Mutating a minibinder against a DUF721 protein

The target is a DUF721 domain-containing protein from a candidate division Zixibacteria bacterium.

Target sequence: MAREPEKIGGLIAGYLDKLGFSSRLGKQEAVLHWSEIVGPRIAQETQAVRIDGDTLVVKVTQAAWRQQLSFLKGELLAKLDSKLEKGCIKDIRFI

Starting binder sequence: MSEEALQRKARELARRYLAILIRNIVLIYREGIKSAEGIIEALKRRVPTPEEFLRANGISPEDIDRAIDLLLKGLLVFAAPYHDVPVAEVRLQ

In silico complex, binder last:
């Protein structure tokens, strides 16, 4: 038998996906796991606070970081897409 | 229902819904259905949807959409210890 055994997490995620919850699940993951997804340097200065439609709203501790994070938005969206369902977060708004 | 009360109830219901999911996954596996696709299709027939479950447990129509989001969040939290556990290794108590 060469195949990897089925795992609980994957089966639950697959079930919810089949019911049409992939996008909603990914949005909850983005909020819950923001720090893990973006890494400690960015996480120190930010907090994922809510979802508005397909936009993740992120609070920034200092205004100077807002401009720098805006330049990184494409990279941050790519990190979200790599860790979550692709396209579930379409934008990040820094507040 | 207040947002705080809804969060508390949805968190409790997420734990119960997870138990239902895991129990049925293991039972389906023991019946001989080993593939992810087969198990997922059997789950759809055996387990209420999130909305059905929430309504059966007293969540009013006005709160259902928000409660689904809270249930999904709770499932992510409570399923984390099981994420990498193979079905074959799970024991039902």
């Amino acid at each position: 038998m060469a195949r990897e055994p089925e795992k609980i997490g994957g089966l639950i995620a697959g079930y919810l996906d089949k019911l049409g919850f992939s996008s909603r699940l990914g949005k909850q993951e983005a909020v819950l796991h923001w720090s893990e997804i973006v890494g400690p340097r960015i996480a120190q200065e930010t907090q994922a606070v809510r979802i508005d439609g397909d936009t993740l709203v992120v609070k920034v501790t200092q205004a100077a970081w807002r401009q720098q994070l805006s330049f990184l938005k494409g990279e941050l969206l790519a990190k979200l897409d790599s860790k979550l369902e692709k396209g579930c977060i379409k934008d990040i708004r820094f507040i | 229902m207040s947002e705080e009360a809804l969060q508390r109830k949805a968190r409790e219901l997420a734990r119960r819904y997870l138990a239902i999911l895991i129990r049925n996954i293991v039972l389906i596996y023991r019946e001989g259905i080993k593939s992810a696709e087969g198990i997922i299709e059997a789950l759809k027939r055996r387990v209420p949807t999130p909305e059905e479950f929430l309504r059966a447990n007293g969540i009013s129509p006005e709160d259902i959409d928000r409660a689904i989001d809270l249930l999904l969040k709770g499932l992510l939290v409570f399923a984390a210890p099981y994420h990498d556990v193979p079905v074959a290794e799970v024991r039902l108590q």

All structures and binding effects described here are computed predictions, not measurements.

Would D65S with D69W make the starting binder better? Probably not; predicted binding is far worse. Both aspartates, on binder helix 4, form salt bridges with target R24. Serine makes no lasting contact and tryptophan rests against target L25, so the lost charge pairing is the likely cost.

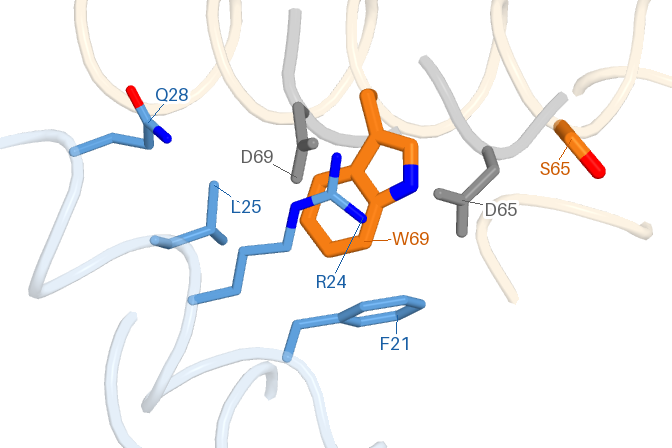
D65S and D69W near target R24 and L25, with old side chains gray, new ones orange and target residues blue. Here and below, any dashes link polar atoms that lie close in one sampled model; a bond that most other predictions lack is treated as absent in the text.

Should I prioritize L72F with K73E? There is no particular reason to, as modelled binding hardly moves. On helix 4, phenylalanine keeps leucine's contacts with target L16, F21, R24 and L25, suggesting that this mostly oily patch accepts a nonpolar ring. Glutamate largely gives up lysine's contacts with target Q28 and L32.

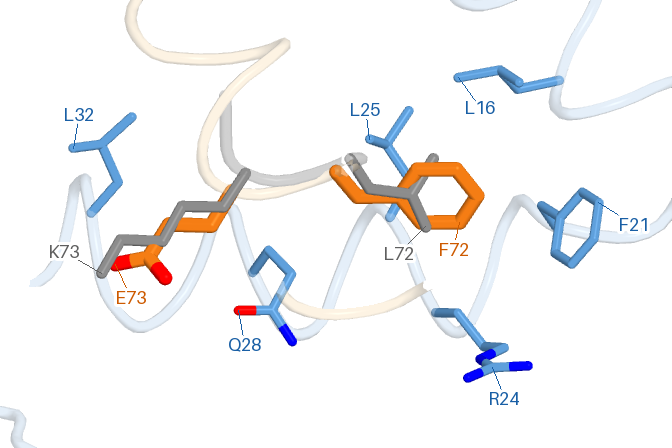
L72F and K73E beside target L16, F21, R24, L25, Q28 and L32.

Is L72E with V85Y an improvement or a regression? A large predicted regression. Glutamate retains only F21 and L25 of that target patch, and putting a charge against them is probably costly. Binder loop position 85 keeps its backbone hydrogen bond to target I8.

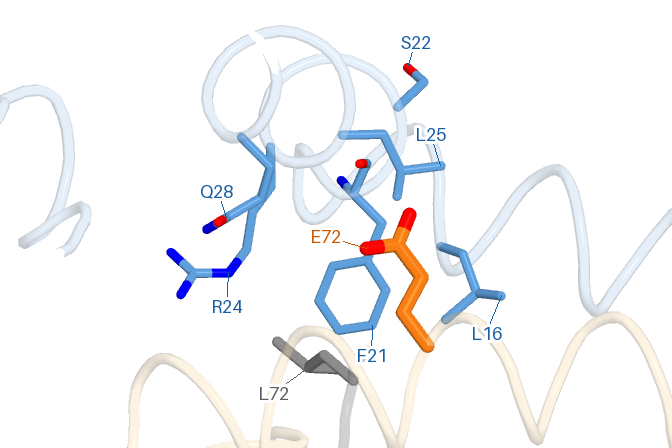
L72E among target L16, F21, R24 and L25.

Is E41K with L75K enhancing, neutral or detrimental? Detrimental to computed affinity. On helix 2, position 41 loses a faint contact with target K18. On helix 4, the new lysine presses against target I12 and L16, nonpolar neighbors that probably suit its charge poorly.

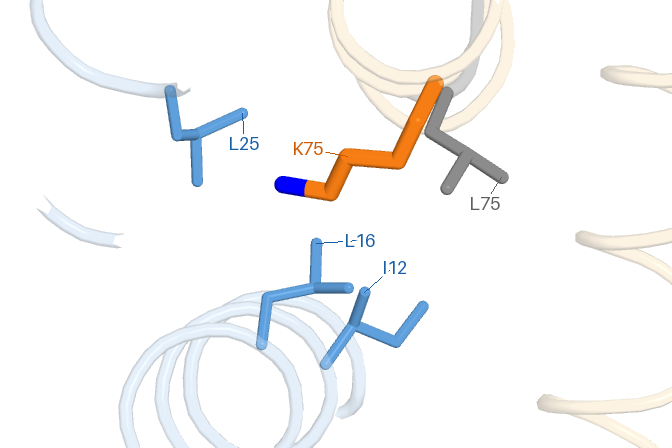
L75K with target I12, L16 and L25.

Would L76E with V77L help? Probably not; the model looks worse. Binder L76 lies across target L25, Q28, E29 and L32, and its helix 4 neighbor V77 also meets L32. Neither replacement holds a stable contact, which plausibly loosens this end of the helix.

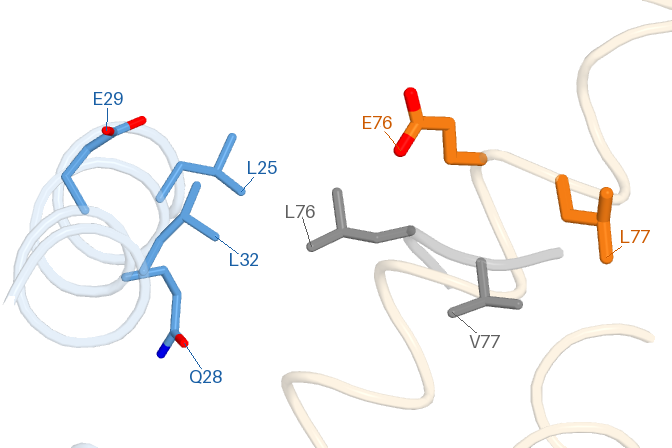
L76E and V77L facing target L25, Q28, E29 and L32.

Does L72Y with K73D deserve priority? No, predicted binding falls sharply. Tyrosine reaches the same target residues as leucine, but aspartate only grazes target Q28, and binder D65 loses its bonds to target R24. Given how L72F with K73E fares, the added hydroxyl or the shorter acid could be responsible.

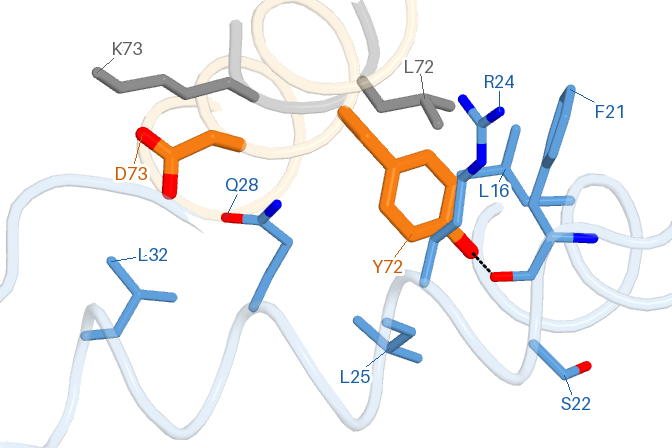
L72Y and K73D near target F21, R24, L25 and Q28.

Is K34R with P86D a step forward or back? Neither; it is predicted to perform on par. Both sit in binder loops, and position 34 still just brushes target E6. Aspartate gains a salt bridge to target K7, perhaps offset by a lost backbone hydrogen bond between binder H83 and target G9.

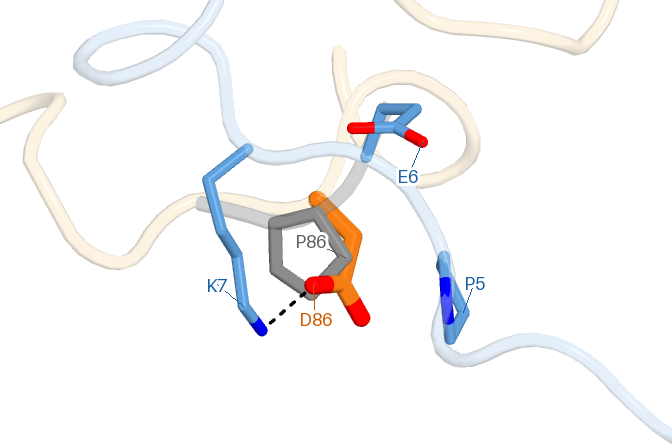
P86D alongside target P5, E6 and K7.

How would you classify I68V with L76Y? Neutral for modelled affinity. On helix 4, valine preserves the contacts with target F21 and R24. Tyrosine loses target Q28 but keeps L25, E29 and L32 and hydrogen bonds to target H33, so its ring appears to stand in for leucine.

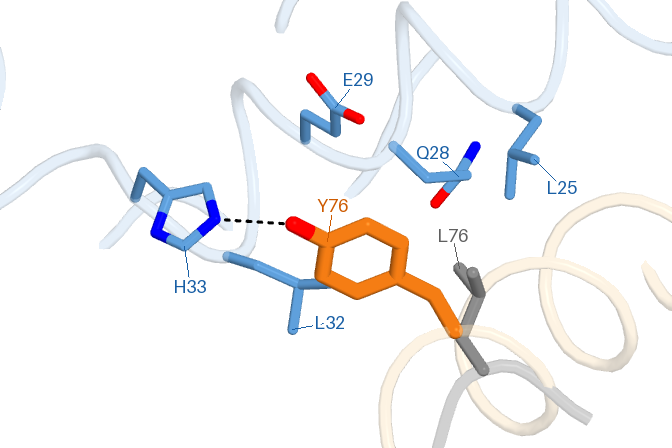
L76Y with target L25, Q28, E29, L32 and H33.

Would I25M with L72D improve the binder? Probably not; predicted binding is much weaker. Methionine, on helix 1, reaches target I12 as well as L11. Aspartate forms a salt bridge with target R24 but abandons L16 and L25, suggesting that a new charge pair cannot replace the hydrophobic packing.

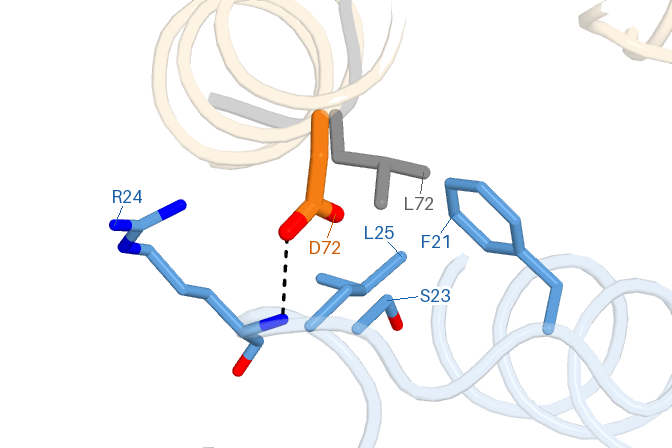
L72D near target F21, S23, R24 and L25, with the old binder overlaid on the new pose.

Should L72I with V77E move up my list? No, expected binding falls. Isoleucine trades target L16 and R24 for Q28, while glutamate puts a charge beside target L32. Either the altered branching or that charge could explain the drop.

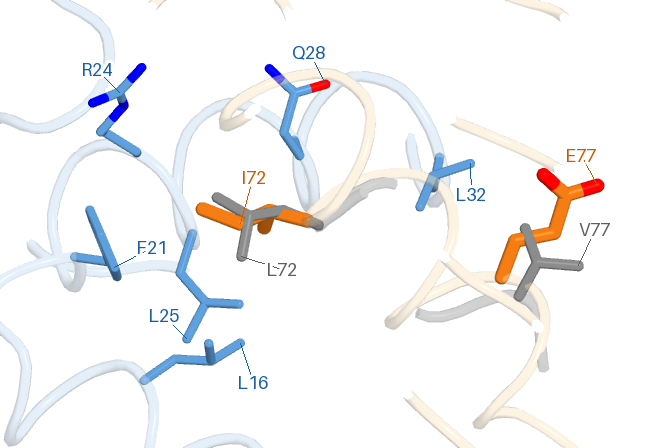
L72I and V77E among target L16, F21, R24, L25, Q28 and L32.

Is L43I with L76H a gain or a loss? A predicted loss. Position 43, on helix 2, still touches target Y15. Histidine hydrogen bonds to target E29 but lets go of L25 and Q28, possibly a poor exchange for leucine's broader coverage.

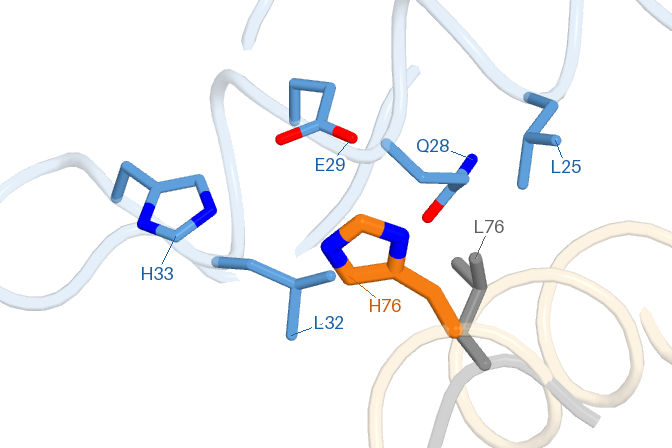
L76H beside target L25, Q28, E29 and L32.

Does A36K with V90L enhance binding, harm it or leave it alone? It enhances predicted binding, and this design replaces the start as the parent sequence. On helix 2, lysine keeps alanine's contact with target E6 and extends to L11. Its length and its charge near an acid may both help, though no salt bridge appears. Loop residue 90 offers target I8 a larger hydrophobic side chain, so either mutation could contribute.

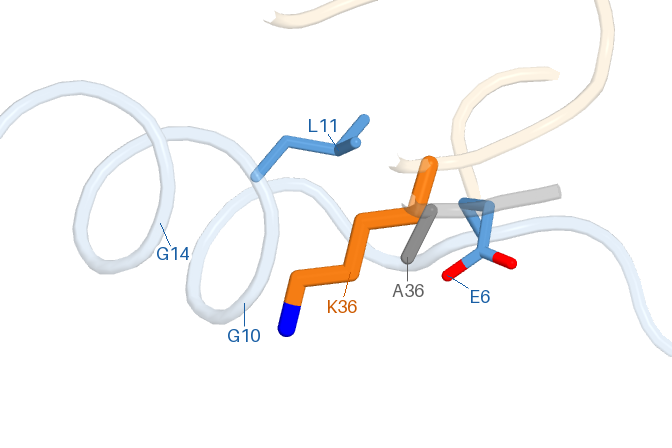
A36K near target E6, G10, L11 and G14.

Would I40N with P50R make this parent sequence better? Probably not; it models far worse. Binder I40, on helix 2, covers target G14, Y15 and K18, whereas asparagine reaches only Y15. Arginine, on helix 3, adds a hydrogen bond to that tyrosine, but binder Y17 and K44 lose their hold on it. Disturbed packing around target Y15 is a likely cause.

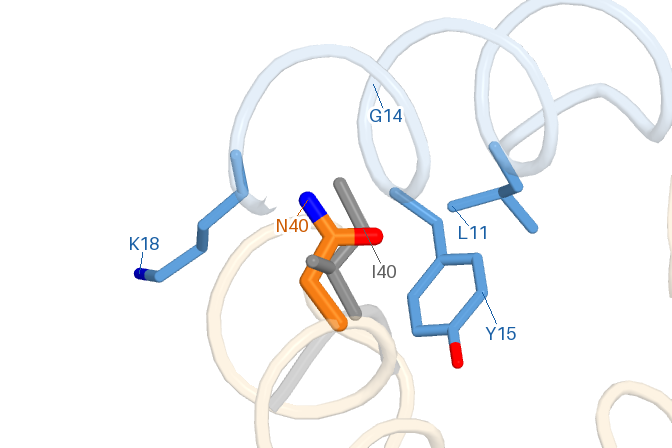
I40N facing target L11, G14, Y15 and K18.

Is I40V with D84S worth prioritizing? No, computed binding drops. Valine keeps isoleucine's partners, and loop position 84 still only skims target K7. Binder K73 slips off target V31, but the contacts at the mutated sites do not explain the result.

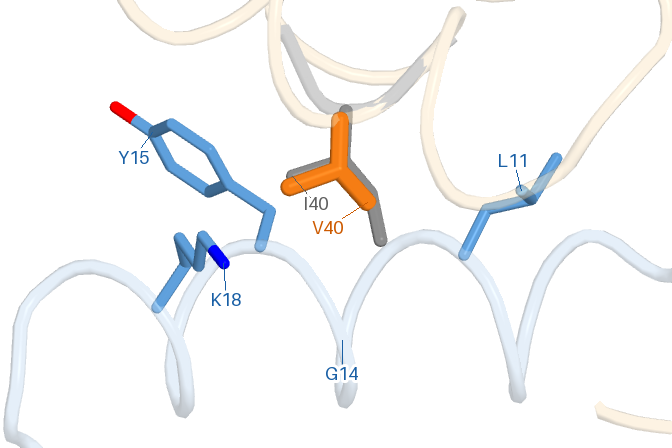
I40V with target L11, G14, Y15 and K18.

Is V85L with L90F an improvement or a regression over the parent sequence? A predicted regression. Position 85 keeps its backbone hydrogen bond to target I8 and now leans on that residue, which position 90 still touches. The bulkier loop side chains may crowd each other, and helix 4 also loses contacts with target Q28, V31 and R50.

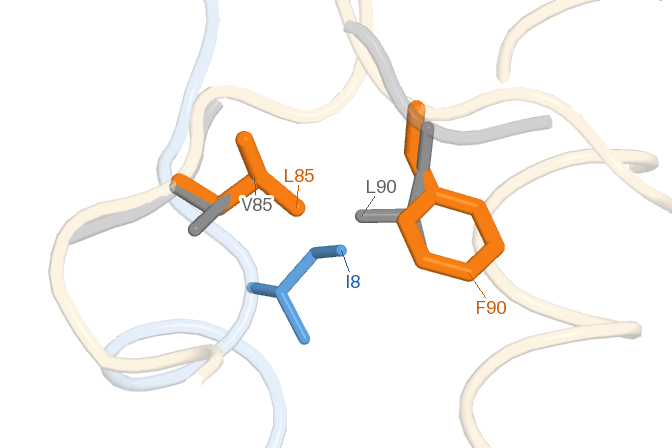
V85L and L90F around target I8.

What effect does I68V with L76Q have on affinity? A strongly detrimental one, in the prediction. Valine again keeps its contacts. Glutamine hydrogen bonds to the backbone of target L25 and touches L32, but leaves Q28 and E29. Since I68V is tolerated alongside L76Y, the polar glutamine is the likelier culprit.

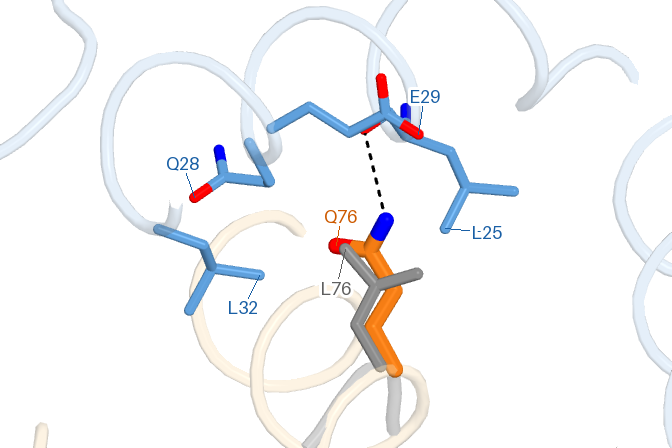
L76Q among target L25, Q28, E29 and L32.

Would K73Y with P86S give a better binder? Probably, yes; predicted binding rises, and this becomes the parent sequence. Lysine touches target Q28 and V31, whereas tyrosine lies against V31 and L32, a nonpolar pair that plausibly suits its ring. Serine loosens the loop's contact with target P5. Neither mutation is tested alone, so the credit stays uncertain.

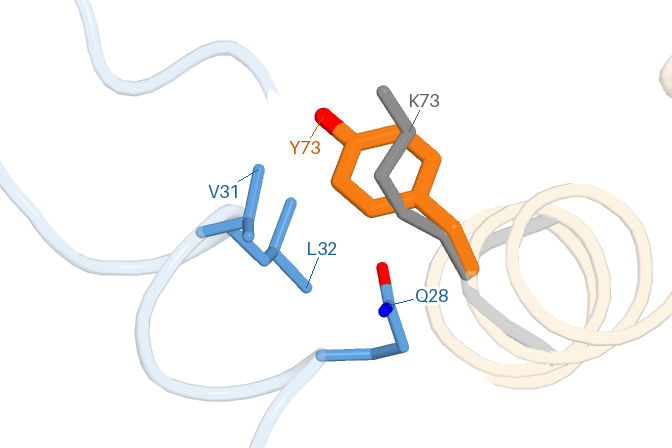
K73Y beside target Q28, V31 and L32.

Should I favor S35A with I68L? Not especially; modelled binding is about the same, and the parent sequence stays. Loop position 35 gives up only glancing contacts with target R3 and E6, and leucine meets target F21 and R24 as isoleucine does.

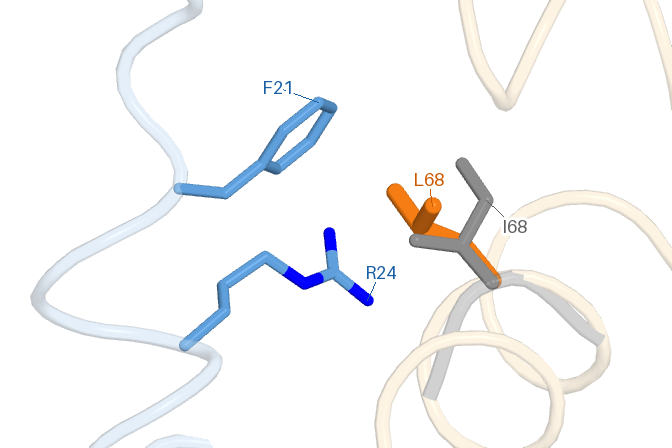
I68L next to target F21 and R24.

The best design carries A36K, K73Y, P86S and V90L. Its interface is modelled with confidence, and it is predicted to bind far better than the start.

Final binder sequence: MSEEALQRKARELARRYLAILIRNIVLIYREGIKSKEGIIEALKRRVPTPEEFLRANGISPEDIDRAIDLLLYGLLVFAAPYHDVSVAELRLQ

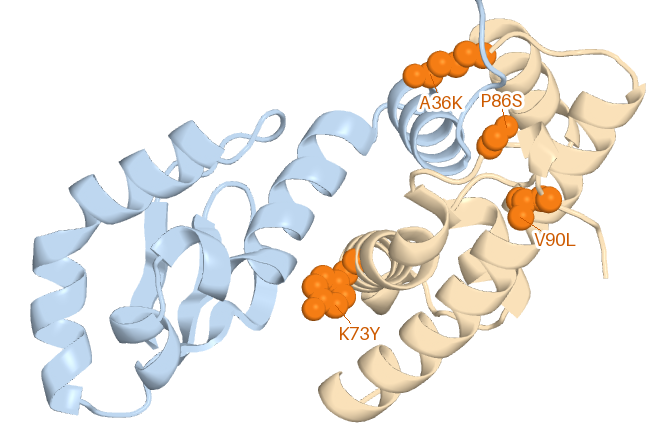
The final complex, with the target pale blue, the binder pale orange and the side chains of A36K, K73Y, P86S and V90L as orange spheres.

The predictions favor a hydrophobic face on binder helix 4. Position 72, against target L16, F21 and L25, suits leucine or phenylalanine, while position 76, against target L25 and L32, suits leucine or tyrosine. Position 68 appears to accept isoleucine, valine or leucine. Beside this face, the favored design keeps aspartates at 65 and 69 to pair with target R24, and places tyrosine at 73 against target V31 and L32.

Elsewhere, the models prefer isoleucine at 40 against target Y15, lysine at 36 near target E6 and L11 together with leucine at 90 on target I8, and a binder loop whose backbone hydrogen bonds to target E6 and I8. They disfavor designs with acids, tyrosine or isoleucine at 72, lysine at 75, glutamate, glutamine or histidine at 76, smaller residues at 40, or further bulk at both 85 and 90. Because the mutations come in pairs, each preference is an inference, but a new polar bond repeatedly fails to make up for lost hydrophobic packing.